A nanobody against the helical face of a YokE-like PH domain protein

The surface covered by the nanobody was largely helical, a stretch of leucine and methionine side chains bordered by charged residues and polar loops. It belonged to a YokE-like PH domain-containing protein from Candidatus Saccharibacteria.

Target sequence: MEFRIEDLTGIGEYSEKEFLSKKGEHEGELFLAPNGKVFLVQRKNTIEVRTDKNLSRLLREQYESVMISRYFGNGGIEVVMSGQMSLDEIYDMARLSYNLSKELE

Starting nanobody: EVQLVESGGGLVQPGGSLTLSCAASGFTSGPSIGAWYRQAPGKKRELVAFIMNESLPIYMDSVKGRFTISRDNAKNSVYLQMNSLRAEDTAVYYCAAEYKPLNEISWGQGTLVTVSS

The predicted pose of the binder on its target:
Amino acid sequence: MEFRIEDLTGIGEYSEKEFLSKKGEHEGELFLAPNGKVFLVQRKNTIEVRTDKNLSRLLREQYESVMISRYFGNGGIEVVMSGQMSLDEIYDMARLSYNLSKELE
Amino acid sequence: EVQLVESGGGLVQPGGSLTLSCAASGFTSGPSIGAWYRQAPGKKRELVAFIMNESLPIYMDSVKGRFTISRDNAKNSVYLQMNSLRAEDTAVYYCAAEYKPLNEISWGQGTLVTVSS
């Protein structure tokens, strides 16, 4: 089973933007809260979400399949979809990221 | 819309204990996420303890072995047991929780914990 943004419940409005590399190649999709802040990056085999530095570090210690986010840095996580974090946990992390992101600025 | 009410803060001496509570109204399902954050004066809000689904609880290093996060699904509550309190634990503590079926993240208003001689 895999993460699908249309299955994410418990968040408000959001928009989608194509995420391109420096060479213009498709990297994935960016999902943005209404304030324009990215709350999720979906790549082919991973998803990335915003956390805080403590939560990011602690989740990376608990799950081998959780890494520093390429997009959010050490204030987020990047999760391998076939890894140790369950799909339900990934959706929960996406909801938390949305909530945190919409309050920025 | 879920509203969370935090309680249990107060003034304690170093080495003392407090139990913080965070309760939601109106749900029969327990929280799927429970978390406690804290913010000391002049500092950024930081994670203290986190529990998600059936995973083991996660604690920041400085509170491991002293603090315990727990859930009571029947009471729609998240708790933080704080033992062996230290002056550096002084902060406003905030509960964050996600409850089914809405799956929305809600935050409490904050409860002040002061650890002082």

All structures and effects on binding described here were computed, and none was measured in a laboratory. Numbering runs sequentially along each chain and follows no antibody scheme.

1. The swap N53S shortened a CDR2 residue that hydrogen-bonded to target Asp92. It was predicted to weaken binding relative to the starting design. Serine still bonded to Asp92, so the contacts offered no clear explanation.

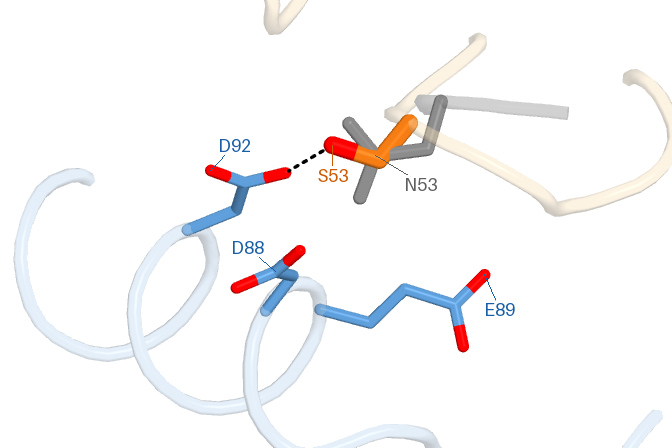
N53S is shown beside target Asp88, Glu89 and Asp92, with the old side chain gray, the new one orange and target residues blue. In every panel, a dashed line is a polar contact in that particular model; the text follows the consensus of the predictions, so the two can differ.

2. In M52F+L56R, both in CDR2, Met52 had rested against target Glu89 and Met93, and Leu56 had made a backbone hydrogen bond to target Gln62. The result was a predicted loss. Both replacements kept those contacts, but binder Ser55 lost its bond to target Tyr63 and binder Glu104 left target Gly10. Neither swap could be blamed alone.

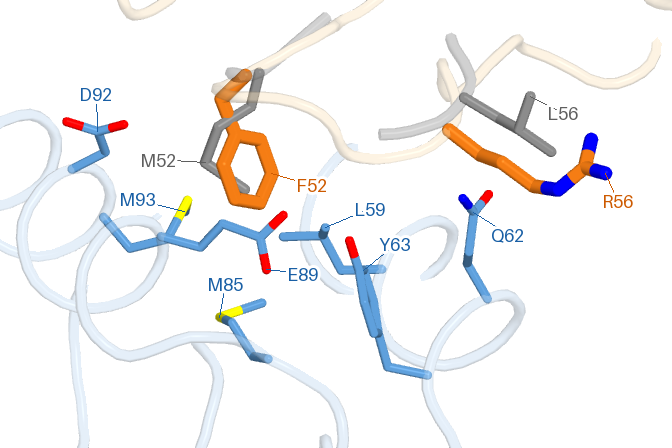
M52F+L56R is shown with target Gln62, Tyr63, Glu89 and Met93.

3. S32K+I58W changed CDR1 Ser32, which grazed target Asp92, and CDR2 Ile58, which lay against target Leu58, Leu59 and Gln62. The pair was expected to reduce affinity sharply. No reliable placement of the nanobody emerged, so crowding by the bulky tryptophan remained only a conjecture.

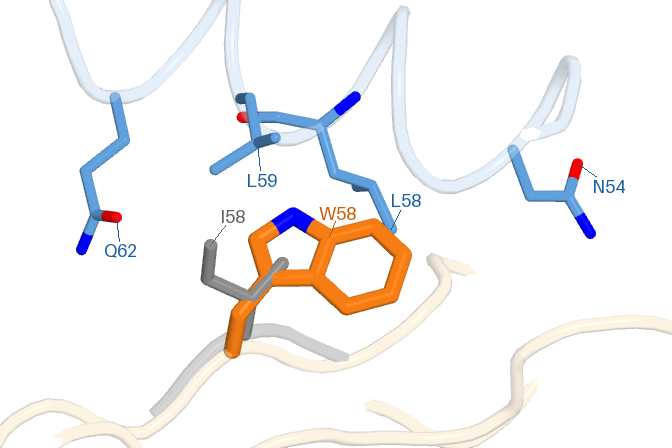
I58W is overlaid on the earlier design's pose, near target Asn54, Leu58, Leu59 and Gln62.

4. E98K reversed a CDR3 charge that formed a salt bridge with target Arg95 but sat close to the acidic target Asp92. Predicted affinity was essentially unchanged, and the starting design remained the running best. Lysine paired with Asp92 while approaching Arg95, apparently trading one mix of attraction and repulsion for another.

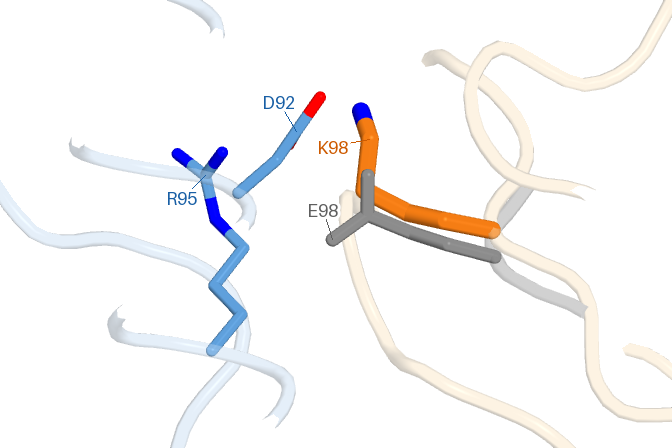
E98K is shown with target Asp92 and Arg95.

5. S32N+M52F+I105R altered Ser32, near target Asp92, Met52, on target Glu89 and Met93, and CDR3 Ile105, which nestled against target Arg95, Leu96 and Asn99. Binding was predicted to weaken. The nanobody shifted, and although Phe52 also reached target Leu59 and Asp92, Arg105 found no stable partner. Lost isoleucine packing may have contributed.

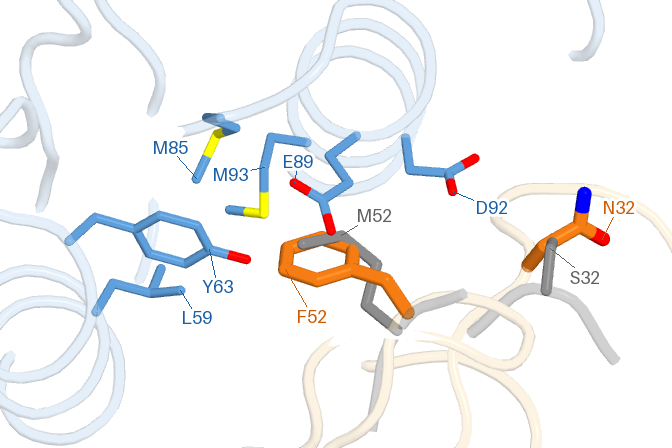
M52F and S32N are shown with target Leu59, Glu89, Asp92 and Met93.

6. S32N+E54N+S55R combined swaps at Ser32, which skimmed target Asp92, CDR2 Glu54, which had no lasting contact, and CDR2 Ser55, which hydrogen-bonded to target Tyr63 and Glu89. This variant was expected to enhance affinity and became the running best. Arg55 kept the bond to Tyr63, packed against it, formed a salt bridge with Glu89 and hydrogen-bonded to the backbone of target Gln84. Neither asparagine added contacts, so the long, charged arginine was the likeliest contributor, though it was not introduced alone.

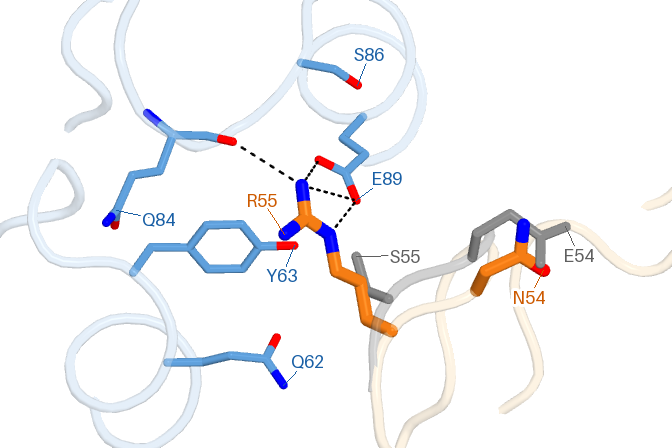
S55R and E54N are shown with target Tyr63, Gln84 and Glu89.

7. R55H replaced the arginine that engaged target Tyr63, Gln84 and Glu89. A predicted loss followed. Histidine packed against and hydrogen-bonded to Tyr63 and Glu89, but lacked the salt bridge and the link to Gln84. In this setting, reach and positive charge appeared to help.

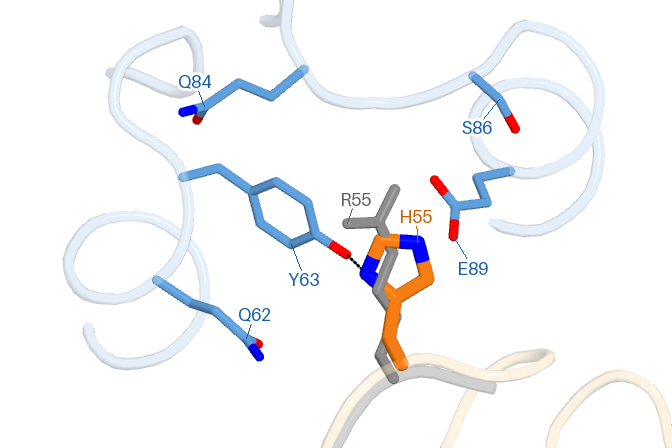
R55H is shown with target Tyr63, Gln84 and Glu89.

8. I58L moved the branch point of a binder side chain that now touched target Leu58 and Leu59. The swap was predicted to strengthen binding and was carried forward. The new leucine kept both contacts and regained target Gln62, while binder Leu47, in the framework, acquired a backbone hydrogen bond to target Asp52. Since the isomers are similarly hydrophobic, shape probably made the difference.

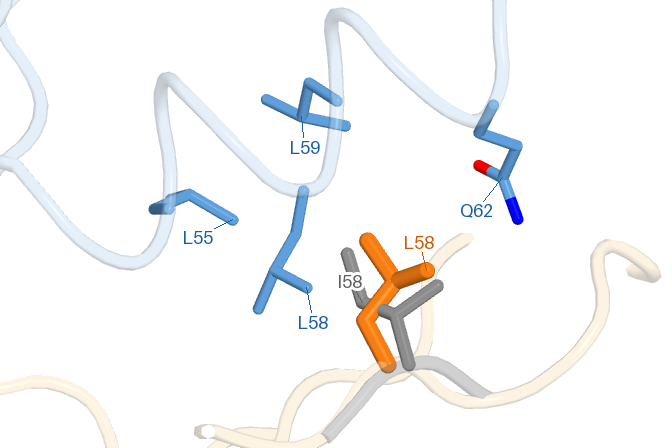
Binder swap I58L is shown with target Leu55, Leu58, Leu59 and Gln62.

9. I33F+F50Y+R55S changed CDR1 Ile33, against target Asp92, CDR2 Phe50, against target Leu55, and Arg55, against target Tyr63, Gln84 and Glu89. The predicted loss was large. Both new aromatic residues kept their predecessors' partners, but serine gave up the salt bridge, the Tyr63 packing and the Gln84 bond. That retreat may have mattered, as may a polar hydroxyl brought near a leucine.

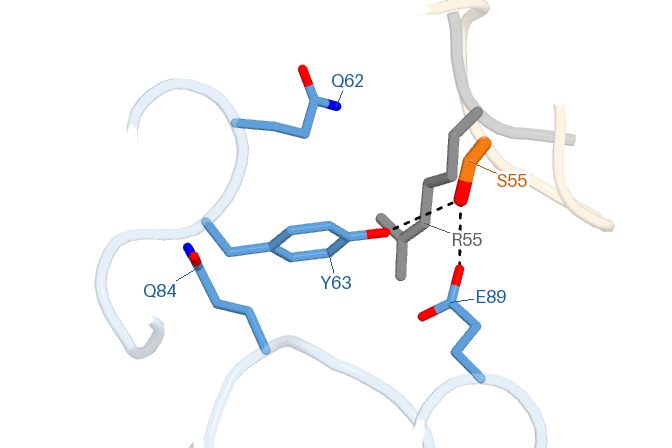
R55S is shown with target Gln62, Tyr63, Gln84 and Glu89.

10. R55K+L58N+N103L replaced the same arginine, binder Leu58 on target Leu58, Leu59 and Gln62, and CDR3 Asn103, which bonded to target Thr9 and leaned on target Arg95. Affinity was expected to fall steeply. Despite its charge, Lys55 only brushed the target. Asn58 bonded to Gln62 but left Leu59, and Leu103 held Arg95 but lost Thr9. Any of these losses could have contributed.

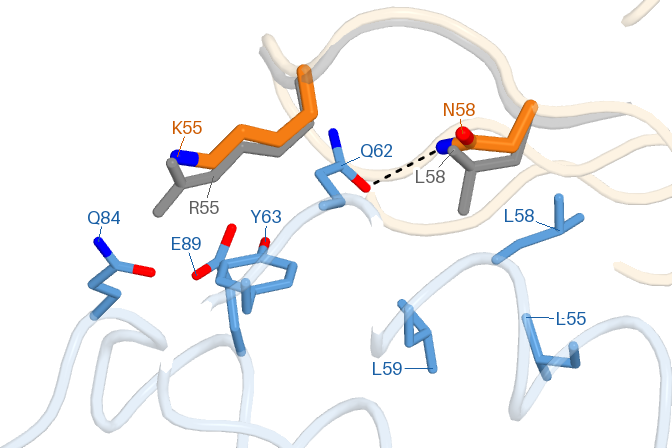
R55K and L58N are shown with target Leu58, Leu59, Gln62, Tyr63 and Glu89.

11. R55G+I105R removed the side chain spanning target Tyr63, Gln84 and Glu89 and replaced the isoleucine on target Arg95, Leu96 and Asn99. It was predicted to weaken binding greatly. The nanobody moved, leaving Gly55 without a steady partner and Arg105 with glancing contacts, perhaps because separate parts of the interface had loosened together.

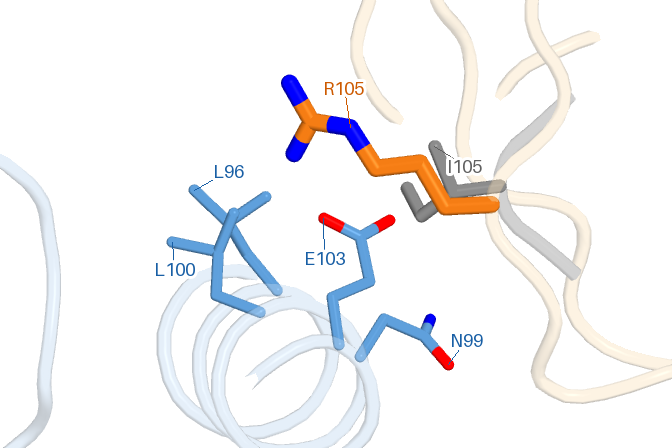
I105R is shown with target Leu96, Asn99, Leu100 and Glu103, the old binder overlaid on the new pose.

12. P31I+L56R changed CDR1 Pro31, which had no persistent target contact, and Leu56, with its backbone bond to target Gln62. The pair brought a predicted gain and became the running best. Ile31 still had no steady partner and Arg56 kept the same bond, so the contacts did not explain the gain or show which swap produced it.

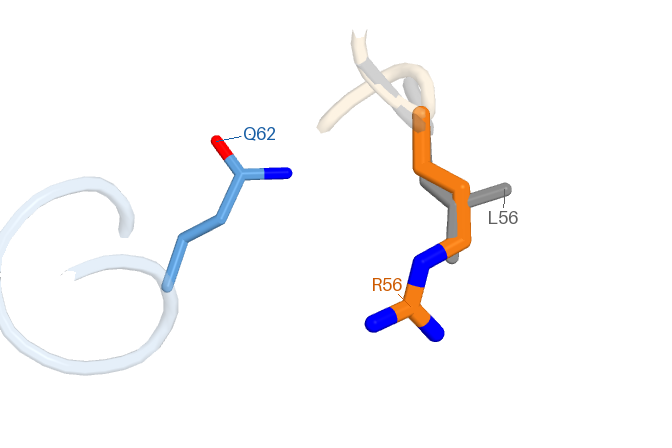
L56R is shown with target Gln62.

13. N32Y+N53S+I105R altered Asn32, at the fringe of target Asp92, Asn53, now resting on target Glu89, and Ile105, on target Arg95, Leu96 and Asn99. The combination was expected to reduce affinity markedly. In a displaced pose, Tyr32 met Arg95, Ser53 bonded to Asp92 and Arg105 lay on target Leu100. Binder Arg55 lost target Tyr63, suggesting that the rearrangement cost more than it supplied.

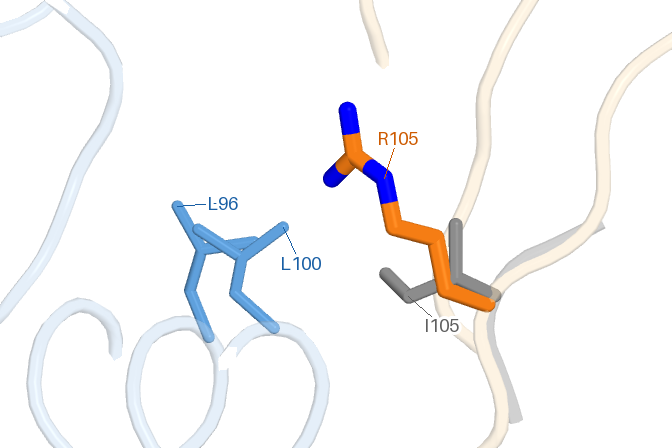
I105R is shown with target Leu96 and Leu100, the old binder superimposed on the new pose.

14. I105R alone replaced the isoleucine on target Arg95, Leu96 and Asn99. A large predicted loss resulted. Arginine lay along target Asn99 and Leu100 and formed a salt bridge with target Glu103, but left Arg95 and Leu96, while binder Leu47 and Arg56 lost backbone bonds to the target. In this background, the ion pair apparently could not repay the lost packing and hydrogen bonds.

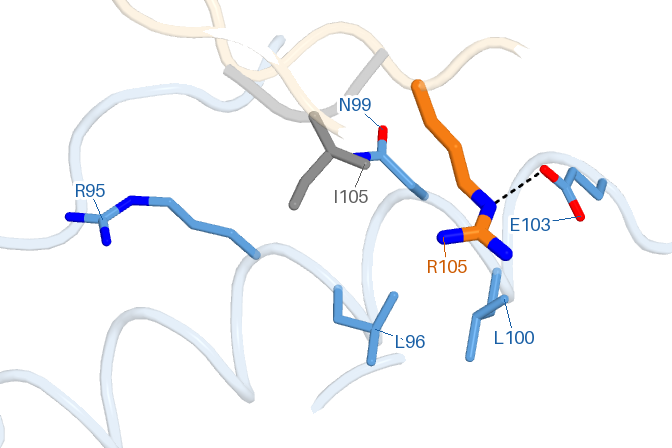
I105R is shown with target Arg95, Leu96, Asn99, Leu100 and Glu103.

15. N32H+M52K+I105Y changed Asn32, near target Asp92, Met52, on target Glu89 and Met93, and Ile105, on target Arg95, Leu96 and Asn99. Binding was predicted to become much weaker. His32 bonded to Asp92 and Lys52 formed a salt bridge with Glu89, but Lys52 lost Met93 and Tyr105 lost Arg95. The new polar contacts seemed a poor exchange for that packing.

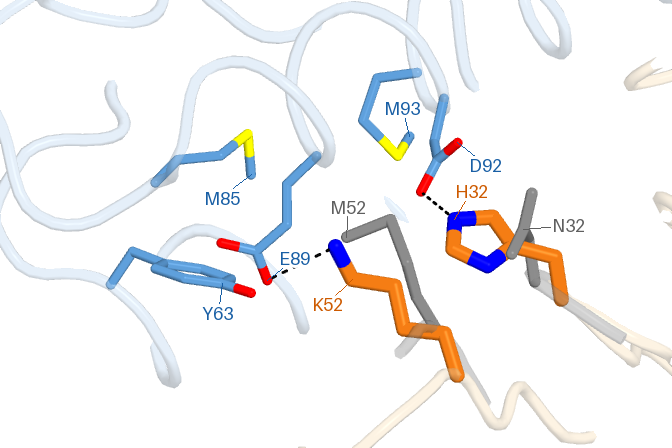
M52K and N32H are shown with target Glu89, Asp92 and Met93.

16. N53R+Y59P replaced Asn53, on target Glu89, and CDR2 Tyr59, which scarcely reached target Leu58. The variant was expected to reduce affinity. Arg53 formed a salt bridge with target Asp92 but approached the like-charged target Arg95, and binder Leu47 lost its backbone bonds to the target. Charge repulsion or a backbone constrained by proline could have been responsible.

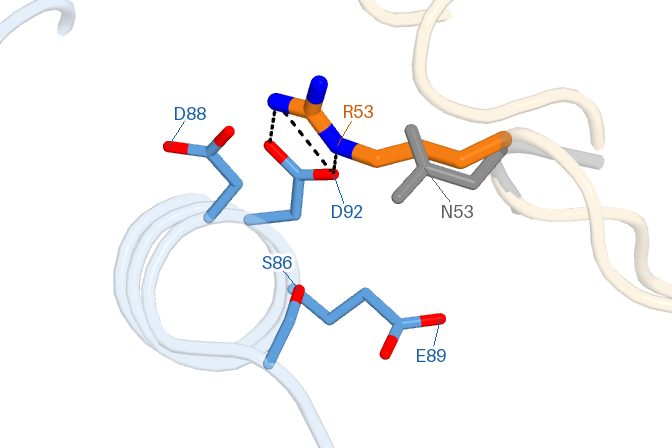
N53R is shown with target Ser86, Asp88, Glu89 and Asp92.

17. I33A trimmed the CDR1 side chain that lay against target Asp92. The outcome was a predicted loss. Alanine made no steady contact, suggesting that the bulk of isoleucine was useful even beside a charged residue.

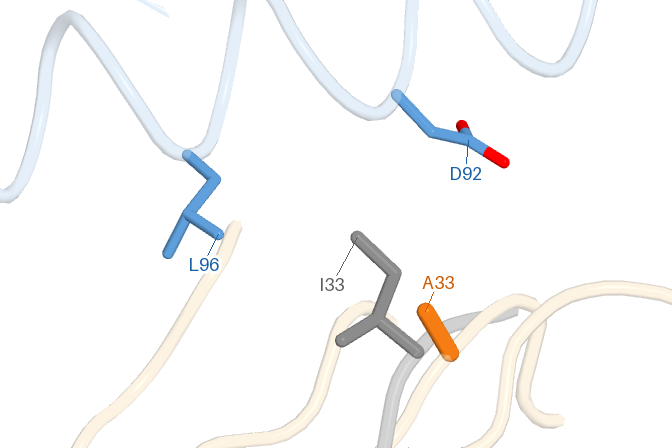
I33A is shown with target Asp92 and Leu96.

18. R55G+I105R recurred on a running best that now carried P31I+L56R. Arg55 had engaged target Tyr63, Gln84 and Glu89, and Ile105 target Arg95, Leu96 and Asn99. Predicted affinity was about the same, and the swaps were not kept. Gly55 had no stable contact, Arg105 touched Asn99 and paired with target Glu103, and binder Phe50 gained packing on target Met93 and Leu96. That packing may have compensated, but the contacts did not fully explain the contrast with variants 11 and 14.

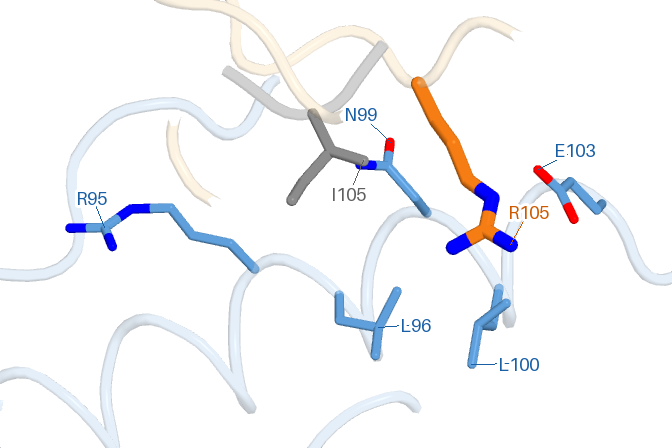
I105R is shown among target Arg95, Leu96, Asn99, Leu100 and Glu103.

The best design overall was variant 12, which carried P31I+S32N+E54N+S55R+L56R+I58L. It was predicted to bind far more strongly than the starting nanobody, and its interface was modelled with confidence.

Final nanobody: EVQLVESGGGLVQPGGSLTLSCAASGFTSGINIGAWYRQAPGKKRELVAFIMNNRRPLYMDSVKGRFTISRDNAKNSVYLQMNSLRAEDTAVYYCAAEYKPLNEISWGQGTLVTVSS

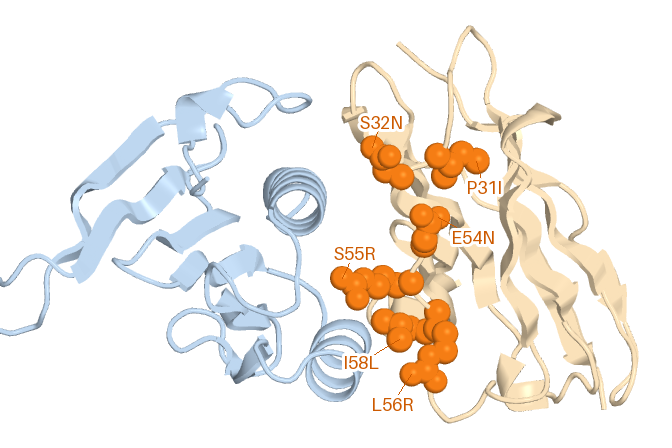
The final complex is shown with the target pale blue, the binder pale orange and side chains that differ from the start as orange spheres.

The predictions favored hydrophobic side chains fitted to the target's helices: binder Leu47 and Phe50 on target Leu55, binder Met52 on target Met93, binder Leu58 on target Leu58 and Leu59, and binder Ile105 on target Leu96. Leucine was preferred to isoleucine at binder position 58, isoleucine to alanine at 33, and asparagine to serine at 53. At the polar border they favored arginine at binder position 55, able to reach target Tyr63, Gln84 and Glu89 together. Salt bridges also joined binder Asp61 to target Arg57 and binder Glu98 to target Arg95, although position 98 tolerated either charge.

The predictions generally disfavored shortening binder Arg55 or trading packing at positions 52, 58 and 105 for new polar contacts, though much of that evidence came from combined swaps. These preferences depended on context, since replacing Arg55 and Ile105 together brought a large predicted loss in one background and little change in another.